# Mutating an antibody Fv against a SiaC family protein

The starting design was an antibody Fv that sat across a largely helical face of its target, a SiaC family regulatory phosphoprotein domain-containing protein from a Crocinitomicaceae bacterium. Every structure and binding outcome here was predicted by computer, not measured.

Target: MNEFSEPKIEKNETNGVISITGISMMEDAMDFYKPLKDWADDYLKSNNNLVIDFELNYFNSSSAKQFIQLISKLEEDEYEGKVIWKYPNDHIIMYDRGKELEAILDVPFEFVGT

Starting design: VH: QVQLQESGPGLVKPSETLSLTCTVSGFSISDYDLHWVRQAPGKGLEWLGVIFYDGRKIYNTPFTSRLTISVDTSKNQFSLKLSSVTAADTAVYYCARTELFGLLHWGQGTLVTVSS VL: EIVLTQSPDFQSVTPKEKVTITCRASQSVYKLLHWYQQKPDQSPKLLIKHAKTLESGIPSRFSGSGSGTDFTLTINSLEAEDAATYYCQQSFFYPTTFGQGTKLEIK

Computed backbone of the complex, before any changes:
């Protein structure tokens, strides 16, 4: 297990898309995700269409709490985007983890097997 | 079936170390975060600490100097040691596991009495 | 540390009545708030996870609602077996914390 893996973060302001790819296993996930959460706050001041696209092979509980905070920013009445949850077809537990987030958060999810 | 069972001495003398073991079945402890919680007689629930499945630990602030949580994966067990106990440490001690979002699944609990 | 304050502390209730228990968090715990039932000499039993999701095997007379700081457990038609102490737990922040408990007794 890679104990200090950080995911790749891409932000596309033109299209309103955040991409989070790889493995999220940082000990201090709050410090890592804070700039992304701040960017999302700024984007959402003028937009309601932010898409968050996850493609993770694994993530720890510290990262999971950051995802809840990030996705919670989308829980607005006029929100017009979605969360895309891409999961490895041979790792059903990642699908299950996405379903747990969907159950907690009141935003549209789209699940994509890869 | 998922089961957690606490074991250890029911009576501990003041100033000694309280030592408990949690034996689990139905899951591998290397896949879950593992907790200790206690409940003094007639009182509410008090969280003591967690060991995460990645090996990191967090202890509740009042216990940081006295508490040790450890894991024995070969026996599918984890343990609690609380040093320098007093009568205030008399409680039912529960082990628990969590899933990723902090939900607790509890053991049966074991009463430990601290008395001369 | 996140304080969870339950209300009421105690309630004497009549079977078949609706019972409402509240849990207020000192700051937002999003939806990571769980409800447990504890009967004497037993471990806590999970009723509701993630504010509103009923645990498998729990009767449908139990329901949960809320997010952020204000949460409610409802027992729609109380049964005698529901006499117990009820606790809320937040799992968003460490240390994870519990409410002080709500004891329900049958009249």
């Amino acid at each position: 297990m890679n104990e200090f893996s950080e995911p790749k973060i891409e932000k596309n302001e033109t299209n309103g898309v955040i991409s989070i790819t790889g493995i999220s296993m940082m000990e201090d996930a709050m410090d890592f995700y804070k700039p992304l959460k701040d960017w999302a706050d700024d984007y959402l001041k003028s937009n309601n269409n932010l898409v968050i696209d996850f493609e993770l092979n694994y993530f720890n509980s510290s990262s999971a709490k950051q995802f809840i905070q990030l996705i919670s920013k989308l829980e607005e009445d006029e929100y017009e985007g979605k969360v895309i949850w891409k999961y490895p077809n041979d790792h059903i537990i990642m699908y299950d983890r996405g379903k747990e987030l969907e159950a907690i958060l009141d935003v549209p999810f789209e699940f994509v097997g890869t | 079936q998922v089961q957690l069972q606490e074991s250890g001495p029911g009576l501990v003398k003041p100033s000694e170390t309280l030592s408990l073991t949690c034996t689990v079945s139905g899951f591998s402890i290397s896949d879950y975060d593992l907790h200790w919680v206690r409940q003094a007689p007639g009182k509410g629930l008090e969280w003591l600490g967690v060991i995460f499945y990645d090996g990191r630990k967090i202890y509740n602030t009042p216990f940081t100097s006295r508490l040790t949580i450890s894991v024995d994966t070969s026996k599918n067990q984890f343990s609690l040691k609380l040093s320098s106990v007093t009568a205030a440490d008399t409680a039912v001690y529960y082990c628990a596991r969590t899933e990723l979002f902090g939900l607790l699944h509890w053991g049966q609990g074991t009463l430990v009495t601290v008395s001369s | 540390e996140i304080v969870l304050t339950q209300s009421p502390d105690f309630q004497s209730v009549t079977p078949k009545e609706k019972v409402t228990i509240t849990c207020r968090a000192s700051q937002s715990v999003y939806k990571l708030l769980h409800w447990y039932q504890q009967k004497p000499d037993q471990s806590p039993k999970l009723l509701i996870k993630h504010a509103k999701t009923l645990e498998s095997g729990i009767p449908s007379r139990f329901s949960g609602s809320g997010s952020g700081t204000d949460f409610t457990l409802t027992i729609n038609s109380l049964e005698a077996e529901d006499a117990a102490t009820y606790y809320c737990q937040q799992s968003f922040f460490y240390p994870t914390t519990f409410g002080q408990g709500t004891k329900l007794e049958i009249k």

With each chain numbered sequentially, heavy-chain Leu100 and Phe101 lay at the centre, covering target Phe59, Ala64, Ile68, Arg97, Glu100, Leu101 and Ile104. Heavy-chain Glu99 sat near target Glu100, and heavy-chain Tyr53 met target Tyr58 and Phe59. The light chain reached target Lys65, Ile68, Gln69 and Ile104, with salt bridges to Glu75 and Asp106.

## Light-chain Tyr30→Trp and Phe92→Thr

Both original rings rested on target Gln69, and light-chain Phe92 also held target Lys65 through packing and a backbone hydrogen bond. Replacing them was predicted to diminish binding relative to the starting design. The variant could not be placed reliably on the target, so contacts offered no explanation.

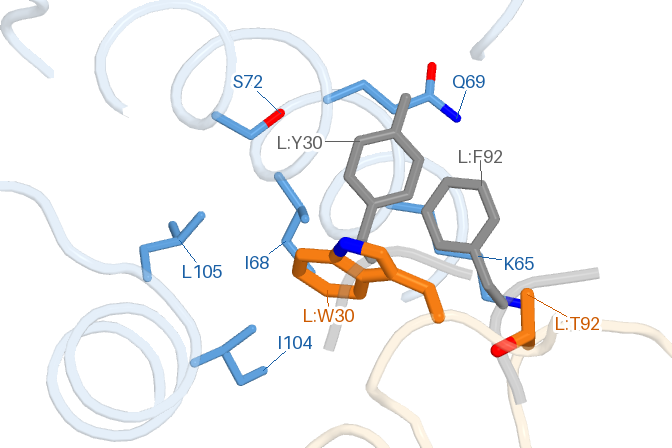
Light-chain Tyr30→Trp and Phe92→Thr, with old side chains in gray, new ones in orange, and target residues including Lys65, Ile68 and Gln69 in blue. Dashes in these pictures mark polar contacts in a single prediction; some don't hold up in repeat predictions, and the text doesn't count them.

## Heavy-chain Phe52→Glu

Heavy-chain Phe52, in CDR-H2, only grazed target Ser61. Glutamate here was expected to enhance affinity greatly, and the variant became the current lead.

The new side chain made just light contact with target Ser61 and Ser62. Nearby, heavy-chain Tyr53 and Asp54 gained contacts with target Asn60, while light-chain Ser91 lost its hydrogen bond to target Lys65. A carboxylate probably suited this polar patch better than a hydrophobic ring.

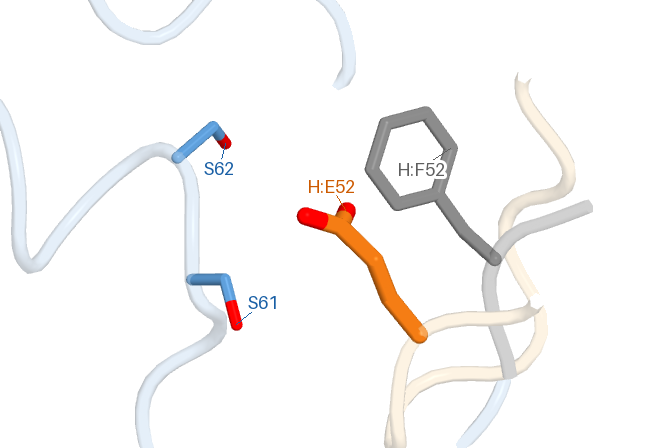
Heavy-chain Phe52→Glu beside target Ser61 and Ser62.

## Heavy-chain Asp54→His and Leu100→Lys

Heavy-chain Asp54 hydrogen-bonded to target Asn60, while heavy-chain Leu100 lay against target Ala64, Glu100 and Leu101. Together, the mutations were predicted to diminish binding sharply.

The histidine traded target Asn60 for Met25, and the lysine kept only its packing against target Glu100. A charge in a partly hydrophobic site may have been costly, though the lost hydrogen bond to Asn60 could also have mattered.

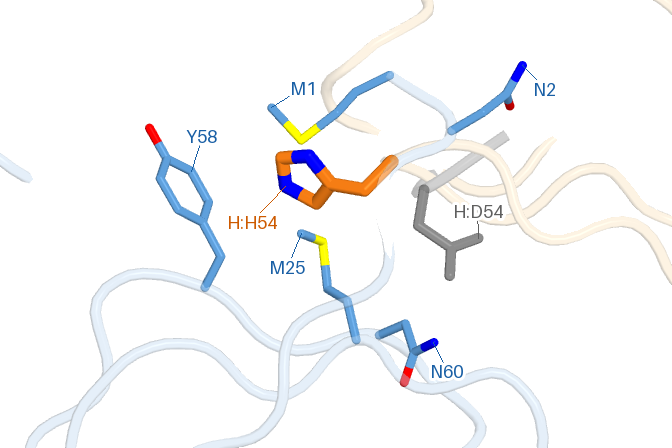
Heavy-chain Asp54→His near target Met25, Tyr58 and Asn60.

## Heavy-chain Glu99→Leu and light-chain Lys31→Arg

Heavy-chain Glu99 faced the like charge of target Glu100. Light-chain Lys31 formed salt bridges with target Glu75 and Asp106 and hydrogen-bonded to the Ile104 backbone. This pair was predicted to boost binding and was carried forward.

The leucine settled against target Ile93, Asp96 and Arg97, and target Glu100 gained hydrogen bonds from light-chain His50 and the heavy-chain Phe101 backbone. The arginine kept target Glu75 and Ile104 but lost Asp106. Replacing repulsion with packing seemed the likeliest benefit, although neither mutation was tested alone.

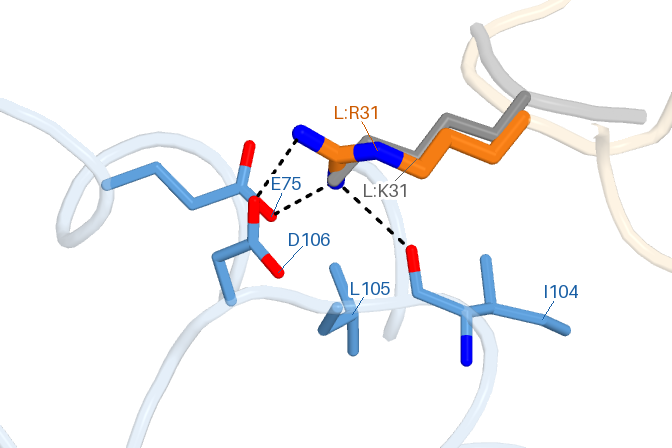
Light-chain Lys31→Arg with target Glu75, Ile104, Leu105 and Asp106.

## Heavy-chain Leu100→Phe and light-chain Phe93→Tyr

Heavy-chain Leu100 now touched target Phe59, Ala64, Arg97 and Glu100, whereas light-chain Phe93 merely brushed target Lys65. The combination was expected to reduce affinity.

The tyrosine remained peripheral. The new phenylalanine missed target Ala64, and the backbones of heavy-chain residues 100 and 101 lost their hydrogen bonds to target Glu100, suggesting a less favorable seating of CDR-H3.

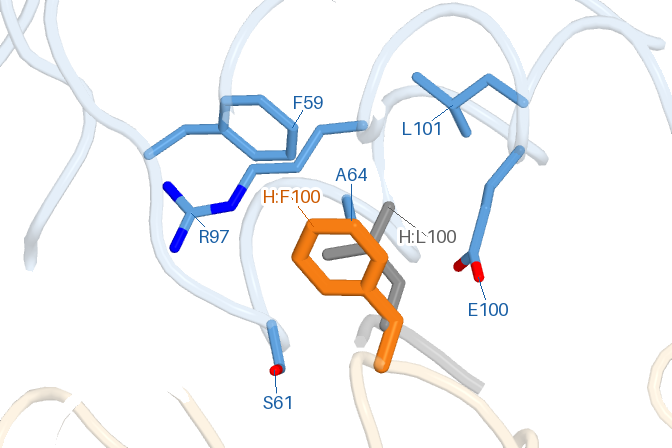
Heavy-chain Leu100→Phe among target Phe59, Ala64, Arg97 and Glu100.

## Light-chain Phe93→Tyr

This variant changed only light-chain Phe93, on the fringe of target Lys65. Predicted binding stayed about the same, and the current lead was retained. The tyrosine found no lasting partner, and its neutrality pointed to heavy-chain Leu100→Phe as the likely problem in the previous variant.

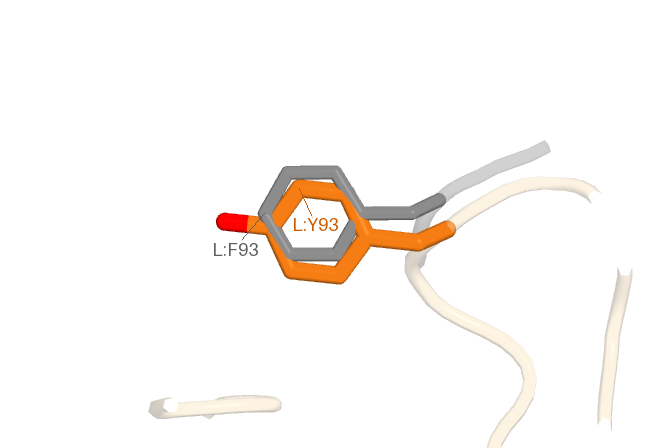
Light-chain Phe93→Tyr, with no target residue near enough to draw.

## Heavy-chain Asp33→His, Tyr53→Phe and Arg56→Lys

All three original residues made hydrogen bonds: the aspartate to target Ser61, the tyrosine to the target Phe59 backbone, and the arginine to target Ser62 and the Met26 backbone. The triple mutation was expected to enhance affinity, making it the current lead.

Those bonds all disappeared, as did the one between heavy-chain Asp54 and target Asn60. The phenylalanine still leaned on target Tyr58 and Arg97, and heavy-chain Glu52 took over the bond to target Ser61. Removing a nearby acid may have helped that glutamate settle, but the contacts did not clearly explain the gain.

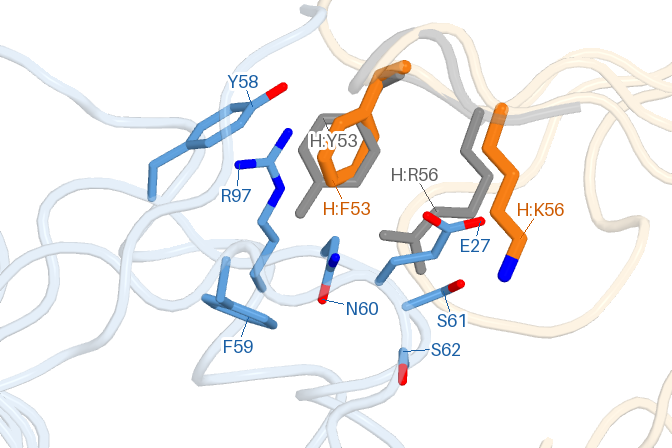
Heavy-chain Tyr53→Phe and Arg56→Lys with target Glu27, Tyr58 through Ser62, and Arg97.

## Heavy-chain Asp54→Lys and light-chain Arg31→Tyr

Heavy-chain Asp54 rested on target Met25, and light-chain Arg31 now bridged to both target Glu75 and Asp106. These substitutions were predicted to diminish binding.

The lysine added contact with target Tyr58. The tyrosine stayed against target Ile104 and hydrogen-bonded to Asp106, but could not form salt bridges. Losing a positive charge beside those acids was a plausible cause, though the lysine may have contributed.

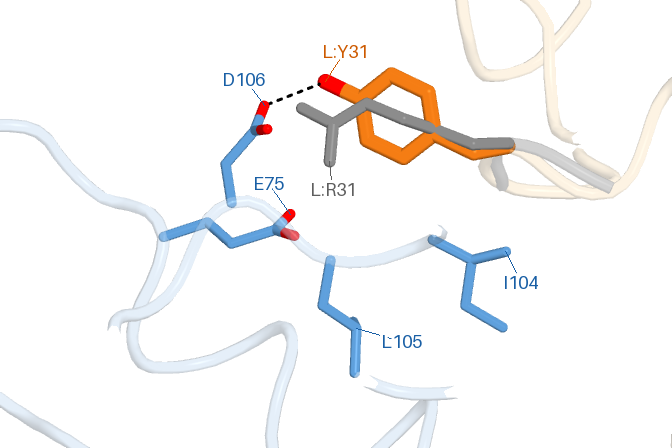
Light-chain Arg31→Tyr beside target Glu75, Ile104 and Asp106.

## Heavy-chain Leu34→Gly

Heavy-chain Leu34, in CDR-H1, had no persistent contact with the target. Removing its side chain left expected affinity essentially unchanged, and the mutation was not kept. Glycine made no stable contact either. Contacts elsewhere with target Met25 and Asp106 lapsed, hinting that they contributed little.

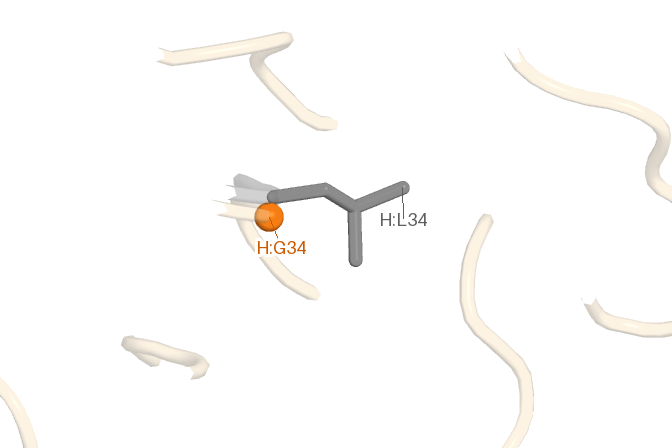
Heavy-chain Leu34→Gly, with no target residue within drawing range.

## Heavy-chain Leu100→Tyr

In the current lead, heavy-chain Leu100 nestled among target Phe59, Arg97, Glu100 and Leu101. Tyrosine made little difference to predicted binding, so leucine stayed.

The ring reached target Asn60, Ser61 and Ala64, and the residue hydrogen-bonded to the Phe59 backbone. That bond may have offset the cost of fitting a ring here, a compensation phenylalanine had lacked.

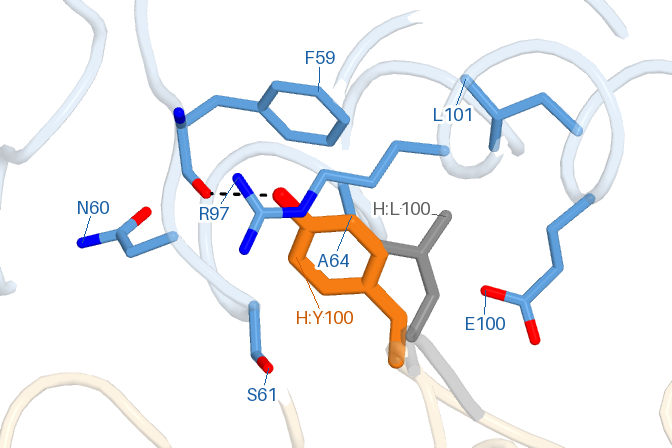
Heavy-chain Leu100→Tyr with target Phe59, Asn60, Ser61, Ala64 and Arg97.

## Heavy-chain Leu100→Ile

The same leucine, lying between target Phe59 and the helix bearing Arg97, was exchanged for its isomer. Expected affinity held roughly steady, and the current lead stood. Isoleucine lost target Leu101 but preserved contact with Phe59, Arg97 and Glu100, apparently enough for a similar hydrophobic fit.

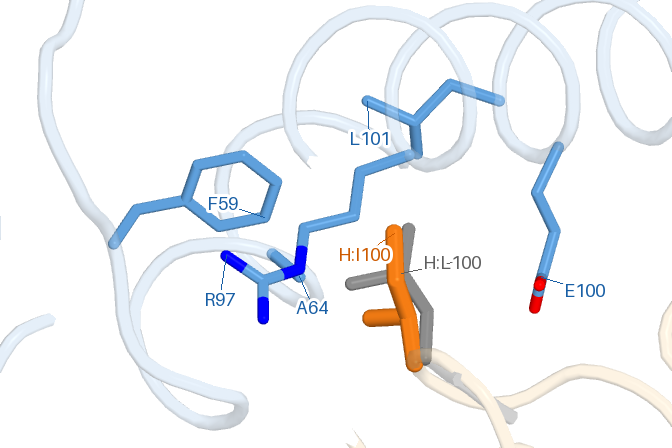
Heavy-chain Leu100→Ile among target Phe59, Arg97, Glu100 and Leu101.

## Heavy-chain Gly102→Ala and light-chain Leu32→Val

Heavy-chain Gly102 had no consistent target partner, while light-chain Leu32 touched target Ile104. The two changes were predicted to boost binding, and both entered the current lead.

The alanine just reached target Glu100, and the valine kept Ile104. Light-chain His50 gained a hydrogen bond to target Glu100 and contact with Ala103, although contacts with target Ala64 and Asp106 were lost elsewhere. The small size changes may together have seated the antibody better against the helix.

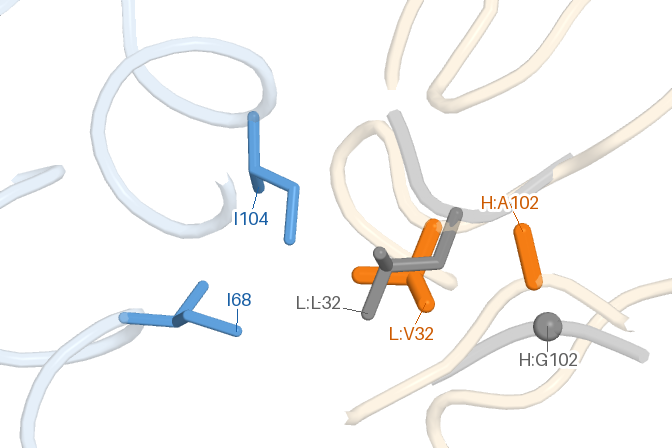
Light-chain Leu32→Val and heavy-chain Gly102→Ala with target Ile68 and Ile104.

## Heavy-chain Leu99→Thr and light-chain Phe92→Ser

Heavy-chain Leu99 covered target Ile93, Asp96 and Arg97, and light-chain Phe92 spanned target Lys65, Ile68 and Gln69. Small polar replacements were expected to reduce affinity substantially.

Threonine kept the same neighbors, but serine retained only a faint contact with target Lys65, without the backbone hydrogen bond. Lost aromatic packing was the most visible explanation, though threonine's smaller hydrophobic surface could have added to it.

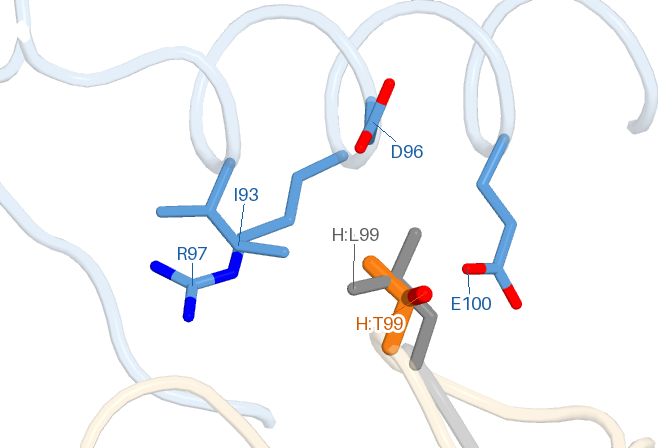
Heavy-chain Leu99→Thr beside target Ile93, Asp96, Arg97 and Glu100.

## Heavy-chain Leu100→Arg with light-chain Arg31→Tyr and Ser91→Asp

Heavy-chain Leu100 filled its site beside target Arg97, light-chain Arg31 paired with target Glu75, and light-chain Ser91 skimmed target Lys65. Changing all three was predicted to diminish binding severely.

The new arginine hydrogen-bonded along target Phe59 to Ser61, but brought its charge close to target Arg97. The tyrosine gave up the Glu75 salt bridge, and the aspartate formed none with Lys65. Poorer charge matching probably outweighed the added hydrogen bonds.

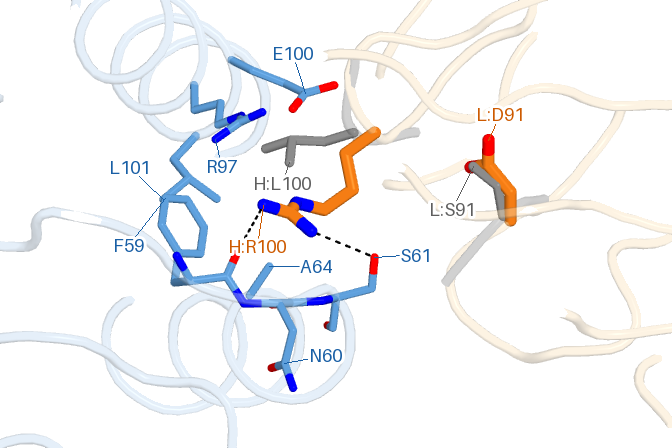
Heavy-chain Leu100→Arg and light-chain Ser91→Asp, with target residues including Phe59, Ser61 and Arg97.

## Light-chain Phe93→Tyr in a new background

Light-chain Phe93 still lay at the edge of target Lys65 when this mutation came up again. No real shift in binding was predicted, and it was not adopted. The tyrosine scarcely reached that lysine, so its hydroxyl presumably had little to engage.

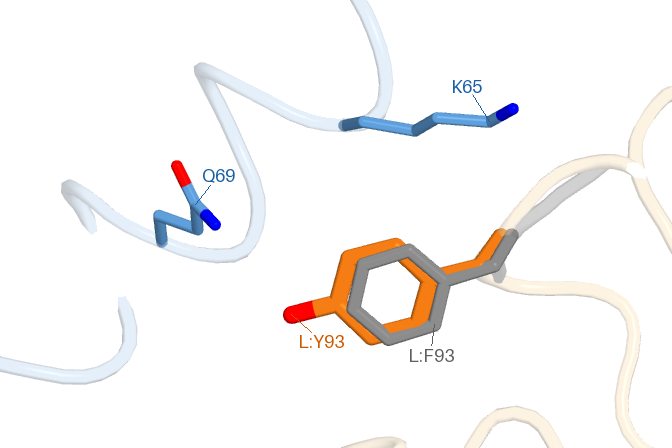
Light-chain Phe93→Tyr near target Lys65 and Gln69.

## Heavy-chain Glu52→Ser and Leu99→Glu

Heavy-chain Glu52 hydrogen-bonded to target Ser61, and heavy-chain Leu99 lay over target Ile93, Asp96 and Arg97. This pairing was expected to reduce affinity greatly.

The serine lost steady contact, while the restored glutamate faced target Asp96 and Glu100 without leucine's packing. Both the repulsion and the missing hydrogen bond may have contributed.

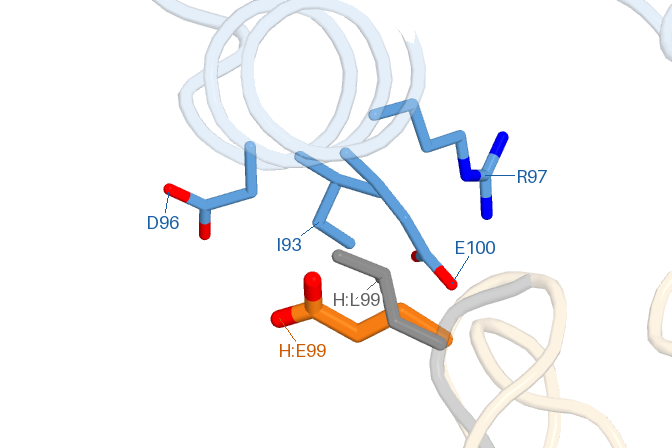
Heavy-chain Leu99→Glu with target Ile93, Asp96, Arg97 and Glu100.

## Heavy-chain Glu52→Ser and Ala102→Arg with light-chain Val32→Trp

Heavy-chain Glu52 held target Ser61, heavy-chain Ala102 bordered target Glu100, and light-chain Val32 sat against target Ile104. Their replacement was predicted to diminish binding steeply.

No dependable arrangement of the complex emerged. Two bulky side chains might have crowded the interface, but there were no reliable contacts to confirm this.

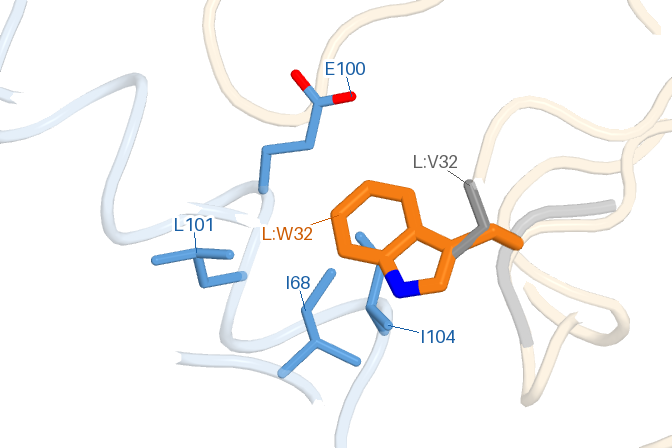
Light-chain Val32→Trp, laid onto the earlier design's pose, with target Ile68, Glu100, Leu101 and Ile104.

## The final design

The best design was the variant that added heavy-chain Gly102→Ala and light-chain Leu32→Val. It also carried heavy-chain Asp33→His, Phe52→Glu, Tyr53→Phe, Arg56→Lys and Glu99→Leu, plus light-chain Lys31→Arg. Together these were predicted to boost binding far beyond the start, with a confidently modelled interface.

Final design: VH: QVQLQESGPGLVKPSETLSLTCTVSGFSISDYHLHWVRQAPGKGLEWLGVIEFDGKKIYNTPFTSRLTISVDTSKNQFSLKLSSVTAADTAVYYCARTLLFALLHWGQGTLVTVSS VL: EIVLTQSPDFQSVTPKEKVTITCRASQSVYRVLHWYQQKPDQSPKLLIKHAKTLESGIPSRFSGSGSGTDFTLTINSLEAEDAATYYCQQSFFYPTTFGQGTKLEIK

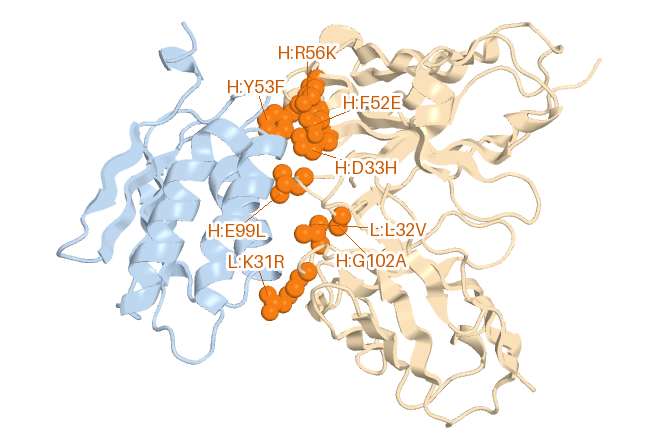
The final complex, with the target in pale blue, the binder in pale orange, and side chains that differ from the start as orange spheres.

## What this target wants from a binder

The predictions favored a hydrophobic CDR-H3, with heavy-chain Leu99 on target Ile93, Asp96 and Arg97, heavy-chain Leu100 between target Phe59 and Glu100, and heavy-chain Phe101 on target Lys65, Ile68 and Ile104. Heavy-chain position 100 tolerated isoleucine or tyrosine, while phenylalanine appeared less suitable. Target Glu100 took hydrogen bonds from this loop's backbone and from light-chain His50.

Around that core, they favored glutamate at heavy-chain 52 beside target Ser61, the only gain traced to a single mutation. Combined mutations suggested a positive charge at light-chain 31 for target Glu75, an aromatic ring at light-chain 92 across target Lys65, Ile68 and Gln69, and compact residues at heavy-chain 102 and light-chain 32.

The changes to avoid, all inferred from combinations, were an acid at heavy-chain 99, a positive charge at heavy-chain 100, tyrosine at light-chain 31, a small polar residue at light-chain 92, and bulk at the two compact positions. Across these variants, matching charge and shape seemed to do more for predicted binding than simply adding hydrogen bonds.